The target is a bacterial polymerase nucleotidyl transferase domain-containing protein.

Target sequence: MSVSQIKTKIKKQELFLKSEFRVKKIGVFGSYSRNEQKKRSDIDILVEFSEEPGLFKFLALEEFLSQILNAKVDLVMKSALKPHIGKMILKEVNYI

Starting minibinder: MSRARFLVEEFLEFAKEKAGISDEEIEKVRSIENEKEMLEAAMPLAEEVKKIFEKAESKFDNYAKAMVKLVKRFIKLLKKLLKELQ

Predicted structure:
Amino acid sequence: MSVSQIKTKIKKQELFLKSEFRVKKIGVFGSYSRNEQKKRSDIDILVEFSEEPGLFKFLALEEFLSQILNAKVDLVMKSALKPHIGKMILKEVNYI
Amino acid sequence: MSRARFLVEEFLEFAKEKAGISDEEIEKVRSIENEKEMLEAAMPLAEEVKKIFEKAESKFDNYAKAMVKLVKRFIKLLKKLLKELQ
């Protein structure tokens, strides 16, 4: 699955993500954004919320994205990024 | 608050918002002060929430499938925590 296919699948859910999960911005980073993914690579997703969720709503979003992408999603909040690694991720993120 | 109570409280808010569990059922669990008894009361509520999403899952809804899987993971965690308390 390409980063373009990932973006298309998530984009189809845009209104649902905003209304149900308060997603403000969402993007792909990591191996998929660098086109270095392997057969079973996890999909790294960066998310910003307009209203930050509690633990179970965050985990529900991660699981929902895994279902629509048929792959394991590692969901990361931009607000939880450490400064140094966060700068690296933000340089490569492919926003949707 | 303890880690167990934190996890249960997060679940209760989720169950109210996403599964429509009544305030009465939520409060029955929330009001329990003994941690073991609280975890024991949370189990049947988690099973009820799972069944609610399982009914929606029969429609091949990716959202419902995600909710069932999440609640199954929580139930497994509750069983682990109860075993650790003897």

All structures and outcomes here are computed, and none has been checked by experiment.

Q: What does E10W/L70V/R73N/F74G do to the starting binder? Its Glu10 hydrogen-bonds to the backbone of target Leu55, its Glu10, Leu70 and Phe74 touch target Phe56, and its Arg73 pairs with target Glu63.

A: Computed binding drops sharply, and no reliable complex emerges. Lost hydrophobic cover and a lost charge pair may both contribute. The starting sequence remains the working design.

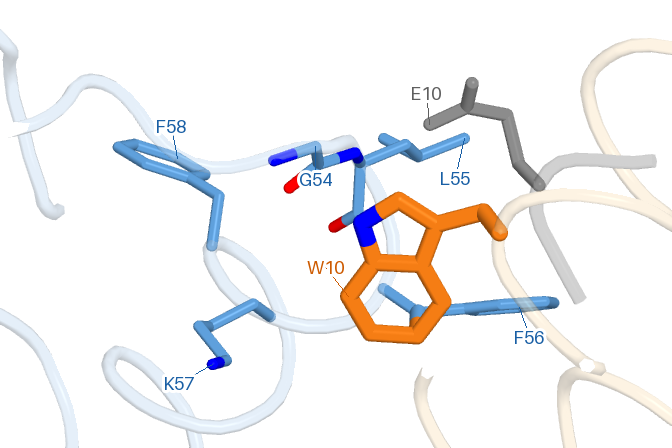
E10W near target Leu55 and Phe56, with the old side chain gray, the new one orange and target residues blue. Each close-up shows one of several predicted models, with close polar atoms joined by dashes; a bond that most other predictions lack is treated as absent in the text.

Q: In binder helix 1, Lys18 forms a salt bridge with target Glu20 and lies against target Lys57. How does K18E fare?

A: It is predicted to be beneficial and joins the working design. Glu18 takes over the bridge to target Lys57 from binder Glu17. Relieving repulsion between the lysines may outweigh placing an acid near target Glu20.

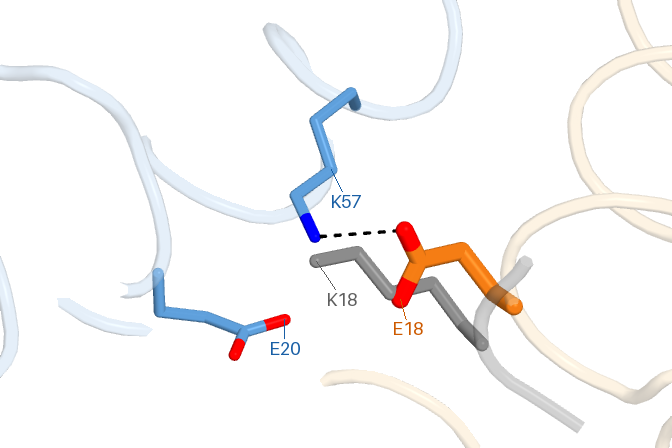
K18E with target Glu20 and Lys57.

Q: What about E10P/K69L/L70I? Binder Glu10 meets target Leu55 and Phe56, while in helix 4 Lys69 bridges to target Glu63 and Leu70 covers target Phe56, Leu59 and Ala60.

A: The set is predicted to be very harmful and is dropped. No dependable pose is found, perhaps partly because proline disrupts helix 1.

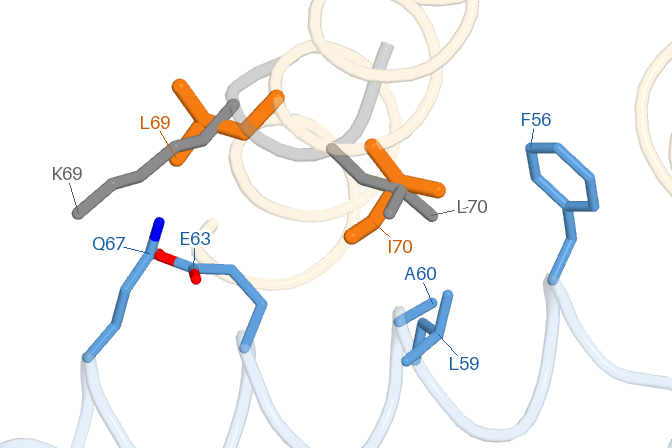
L70I and K69L with target Phe56, Leu59, Ala60 and Glu63.

Q: Binder Phe11 and Phe14 rest on target Phe56, with Phe14 also reaching target Lys57. What follows from F11W/F14W?

A: Computed binding goes up, and both substitutions are kept. The larger rings may enclose target Phe56 more fully, although binder Glu10 loses its hold on target Leu55.

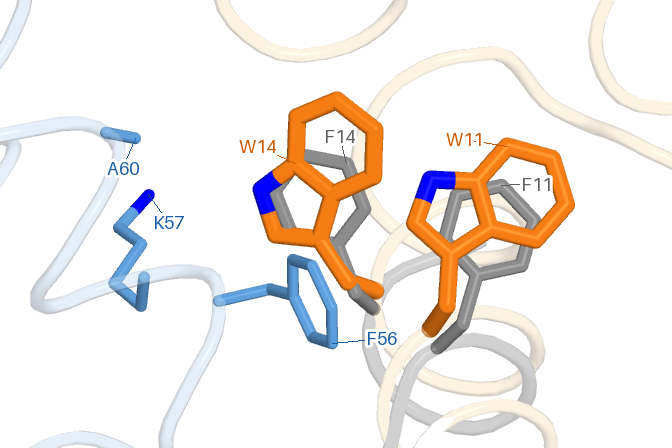
F11W and F14W with target Phe56 and Lys57.

Q: How does E10S/E18A/Y63H/A66R compare? Binder Glu10 touches target Phe56, Glu18 pairs with target Lys57, Tyr63 sits against target Phe16, Phe21 and Phe64, and Ala66 against target Glu63 and Phe64.

A: This variant is expected to be a much weaker binder and is discarded, with no credible pose. Arginine may crowd the space that alanine fits, though the other changes could matter equally.

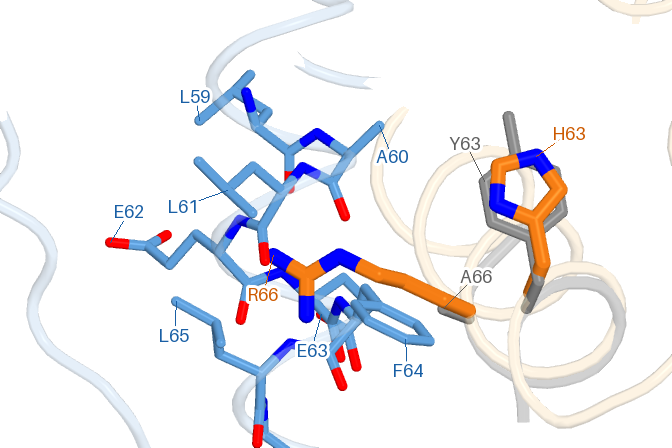
Y63H and A66R, laid onto the earlier design's pose, near target Ala60, Glu63 and Phe64.

Q: Binder Phe6 grazes target Leu55, Lys65 touches target Gln67, and Tyr63 adds a hydrogen bond with target Glu20 to its aromatic contacts. What does F6V/Y63W/K65N do?

A: It is predicted to be strongly deleterious and is set aside. Binder Trp63 keeps target Phe16 and Phe64 but loses Phe21 and the hydrogen bond, suggesting that tyrosine's shape and hydroxyl fit better. Binder Val6 and Asn65 make little contact.

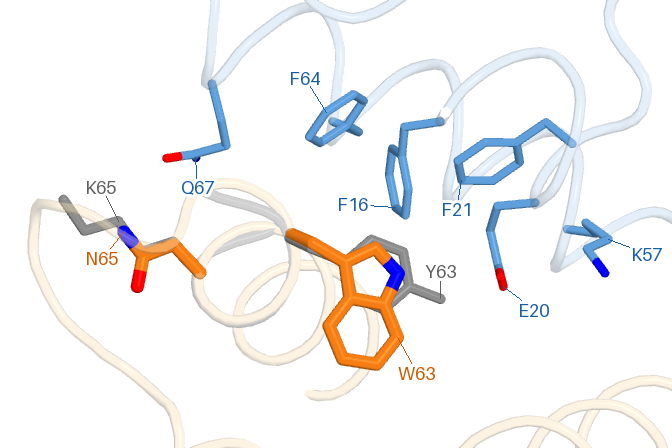
Y63W and K65N with target Phe16, Glu20, Phe21, Phe64 and Gln67.

Q: What is the effect of N62P/I75M/K80E in helix 4? Binder Asn62 touches target Phe64, Gln67 and Ile68, while Ile75 and Lys80 have no lasting contact.

A: The trio is predicted to be helpful and enters the working design. Binder Pro62 lies on target Phe64 and Ile68, where a nonpolar ring plausibly suits. Binder Met75 and Glu80 stay off the interface but could act indirectly.

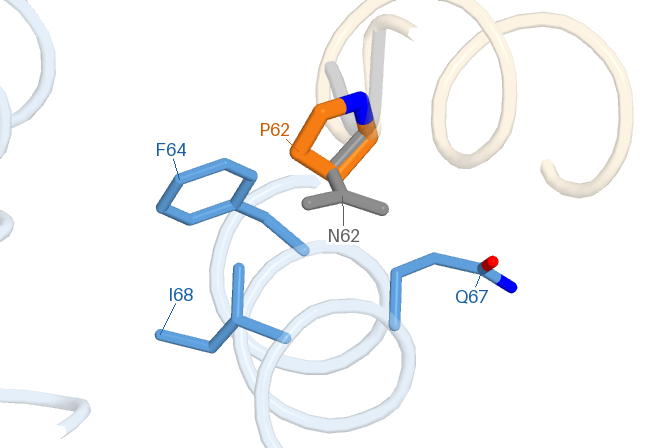
N62P with target Phe64, Gln67 and Ile68.

Q: Binder Glu10 touches target Phe56, Leu70 lies on target Leu59 and Ala60, and Lys69 and Arg73 meet target Glu63. How does E10D/K69R/L70F/R73H turn out?

A: Computed binding falls steeply, so the working design stands. Binder Asp10 gains hydrogen bonds to the target backbone, Arg69 and His73 engage target Glu63, and Phe70 spreads more widely. Yet binder Pro62 leaves target Phe64 and binder Tyr63 loses its hydrogen bond, so the added bulk may shift helix 4.

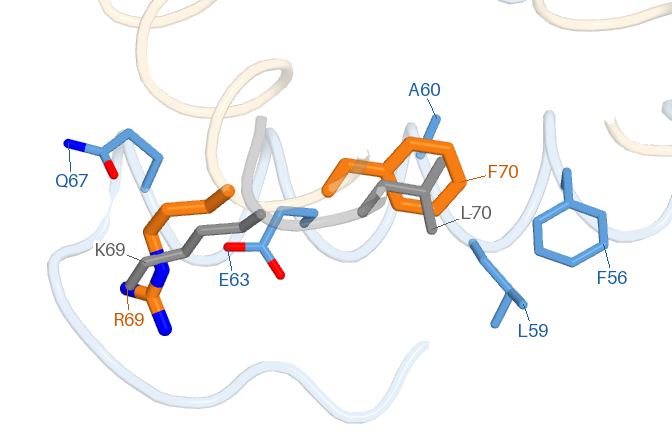
L70F and K69R with target Phe56, Leu59, Ala60 and Glu63.

Q: What happens with W14L/L70M, given that binder Trp14 covers target Phe56 and binder Leu70 covers target Leu59 and Ala60?

A: A far weaker binder is expected, and neither substitution stays. Binder Leu14 and Met70 both touch target Phe56, but Met70 misses target Leu59 and binder Met67 leaves target Ala60. A smaller side chain at 14 and a floppier one at 70 probably fit less snugly.

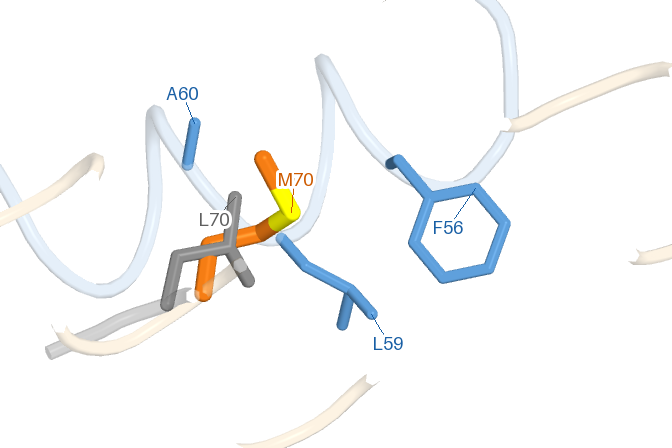
L70M with target Phe56, Leu59 and Ala60.

Q: And E18D/Y63E/K69H/L70T? Binder Glu18 pairs with target Lys57, Tyr63 bonds to target Glu20, Lys69 touches target Glu63, and Leu70 meets target Leu59 and Ala60.

A: These are predicted to be very harmful together and are rejected. Binder Asp18 keeps the salt bridge and His69 gains hydrogen bonds, but Thr70 loses target Leu59. The new acid at binder position 63 sits among phenylalanines and near target Glu20, a likely penalty.

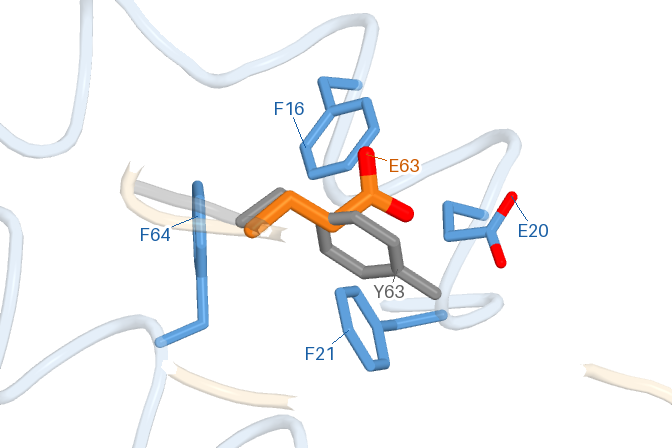
Y63E with target Phe16, Glu20, Phe21 and Phe64.

Q: Binder Pro62 rests on target Phe64 and Ile68, Leu70 on target Leu59 and Ala60, and Phe74 on target Phe56. What comes of P62E/L70N/F74Q?

A: Computed binding goes far down, and the variant is abandoned. The complex cannot be placed with confidence, probably because polar groups replace side chains that covered hydrophobic surface.

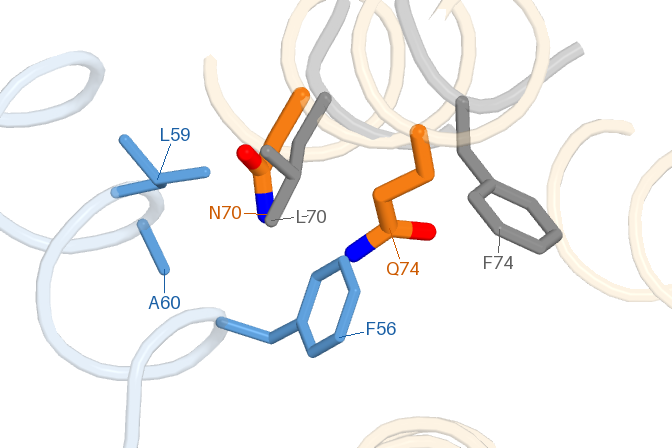
L70N and F74Q with target Phe56, Leu59 and Ala60.

Q: Binder Lys69 leans on target Glu63. What does K69T do alone?

A: It is predicted to be neutral, and the working design is unchanged. Threonine touches the same target residue, suggesting that a positive charge is dispensable here.

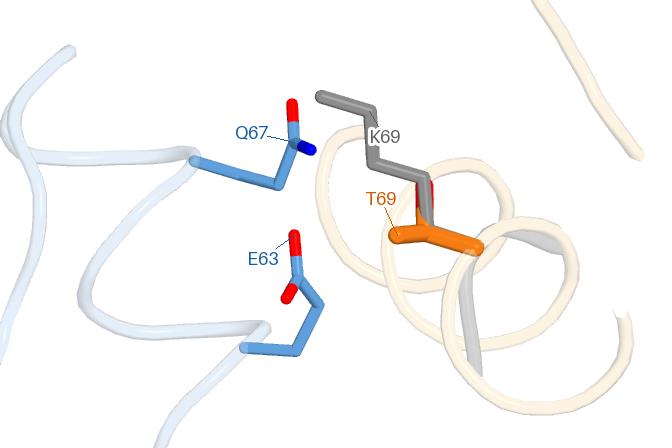
K69T with target Glu63 and Gln67.

Q: How does E10S/M67Q/K69P fare, where binder Glu10, Met67 and Lys69 touch target Phe56, Ala60 and Glu63 respectively?

A: The combination is predicted to be highly deleterious and goes no further. Binder Ser10 and Pro69 keep their partners, but Gln67 loses contact and Tyr63 gives up its hydrogen bond. Proline within helix 4 may distort it.

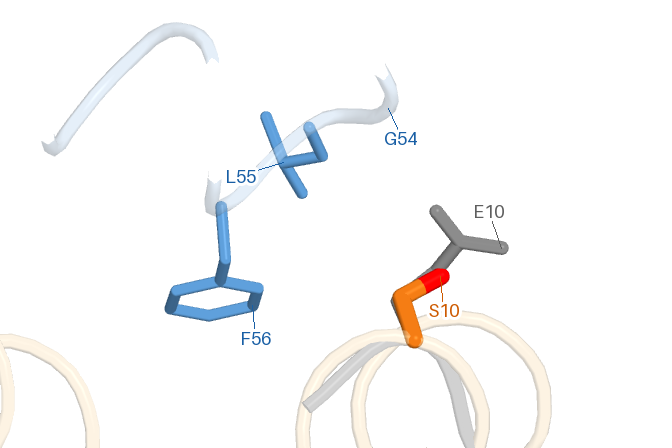
E10S with target Gly54, Leu55 and Phe56.

Q: Binder Phe74 sits against target Phe56. What is the result of F74L?

A: Computed binding drops markedly, so phenylalanine stays. Leucine still reaches target Phe56, and binder Lys69 even gains a salt bridge. This isolated change suggests that position 74 needs the size or flat face of an aromatic ring.

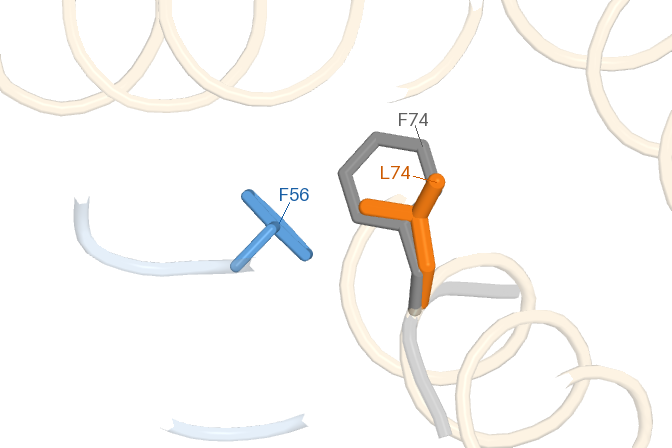
F74L with target Phe56.

Q: What about L7V/E18L/M67Q/L70E? Binder Leu7 brushes target Leu55 and Phe56, Glu18 pairs with target Lys57, and Met67 and Leu70 lie on target Ala60.

A: A much weaker binder is expected, with no trustworthy pose, and it is not kept. Removing a charge pair while pushing polar groups onto hydrophobic surface is a plausible cause.

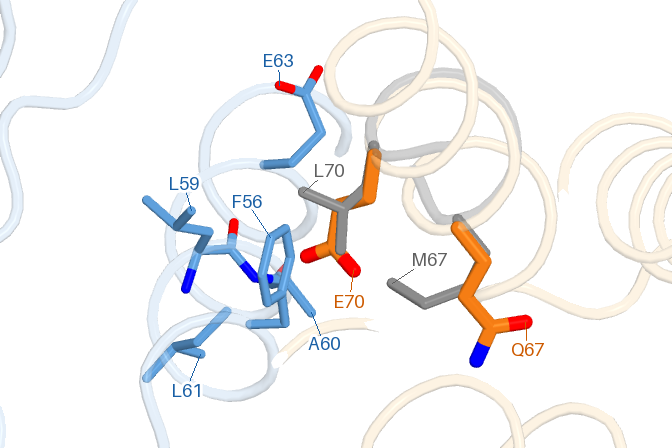
L70E and M67Q, laid onto the earlier design's pose, near target Phe56, Leu59 and Ala60.

Q: Binder Pro62 meets target Phe64 and Ile68, and binder Lys65 just reaches target Gln67. What does P62K/K65L change?

A: The pair is predicted to be harmful and is left behind. Both new side chains touch target Gln67, and binder Lys62 retains proline's partners, so the contacts do not explain the decline.

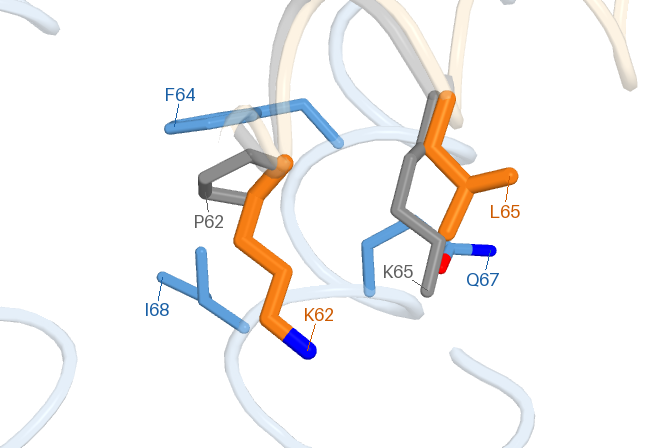
P62K and K65L with target Phe64, Gln67 and Ile68.

Q: How does E10Y/K69V/L70V/R73H compare? Binder Glu10 touches target Phe56, Leu70 covers target Leu59 and Ala60, Lys69 touches target Glu63, and Arg73 bridges to that same glutamate.

A: Computed binding is far lower, and the working design holds. Binder Tyr10, Val69 and Val70 keep their partners, but His73 loses target Glu63. The missing salt bridge is a likely contributor.

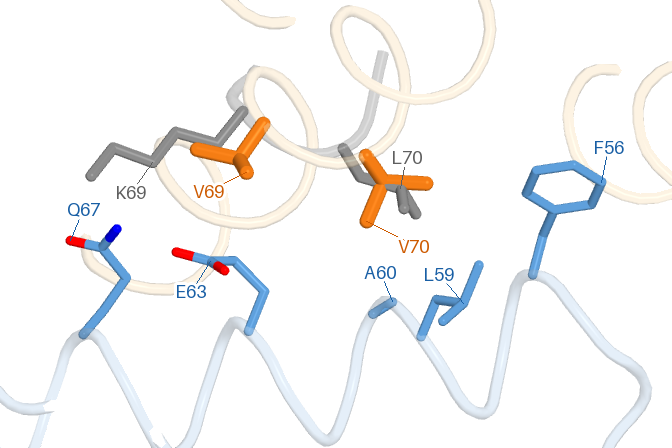
L70V and K69V with target Phe56, Leu59, Ala60 and Glu63.

Q: Binder Leu12 and Val71 make no consistent target contact, while Lys69 touches target Glu63 and Arg73 pairs with it. What does L12A/K69T/V71N/R73K do?

A: It is predicted to be beneficial and becomes the working design. Binder Thr69 and Lys73 preserve those interactions, and Ala12 and Asn71 remain off the interface. Binder Glu17 regains its bridge to target Lys57, while binder Met67 leaves target Ala60. K69T alone is predicted to be neutral, so the gain probably involves the other substitutions.

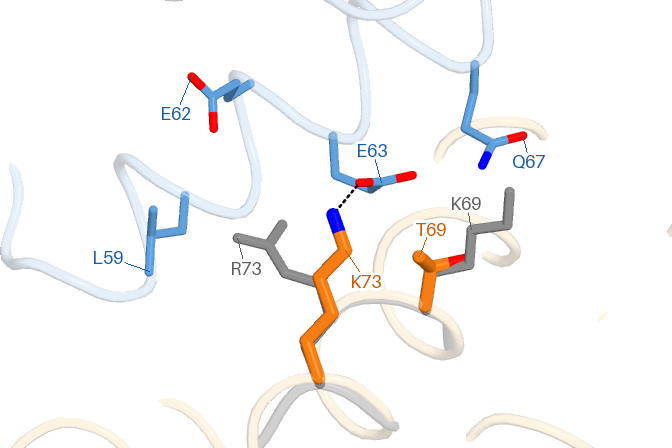
R73K and K69T with target Leu59, Glu63 and Gln67.

This last working design is the best overall and is expected to be a far stronger binder than the start: MSRARFLVEEWAEWAKEEAGISDEEIEKVRSIENEKEMLEAAMPLAEEVKKIFEKAESKFDPYAKAMVTLNKKFMKLLKELLKELQ

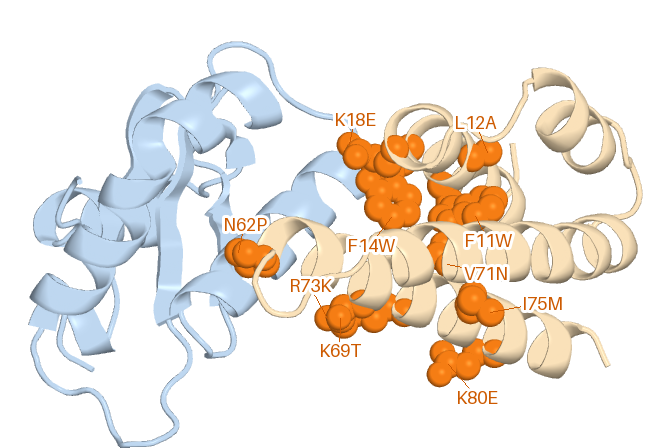
The whole final complex, with the target pale blue, the binder pale orange and side chains that differ from the start as orange spheres.

The predictions favor surrounding target Phe56 with aromatic rings: binder Trp11, Trp14 and especially Phe74, whose role is tested alone. They also favor binder Leu70 over target Leu59 and Ala60, a small Ala66 and a compact Pro62 against target Phe64, and Tyr63 among the target's phenylalanines, bonding to target Glu20. Around this core, they prefer an acid at binder 18 for target Lys57, Glu10 for the target Leu55 backbone, and lysine or arginine at 73 for target Glu63, while position 69 can do without a charge.

They argue against shrinking the aromatic side chains, putting polar groups on the hydrophobic patch, replacing binder Leu70 or Tyr63, and placing proline in mid-helix, although these warnings rest mostly on combined substitutions.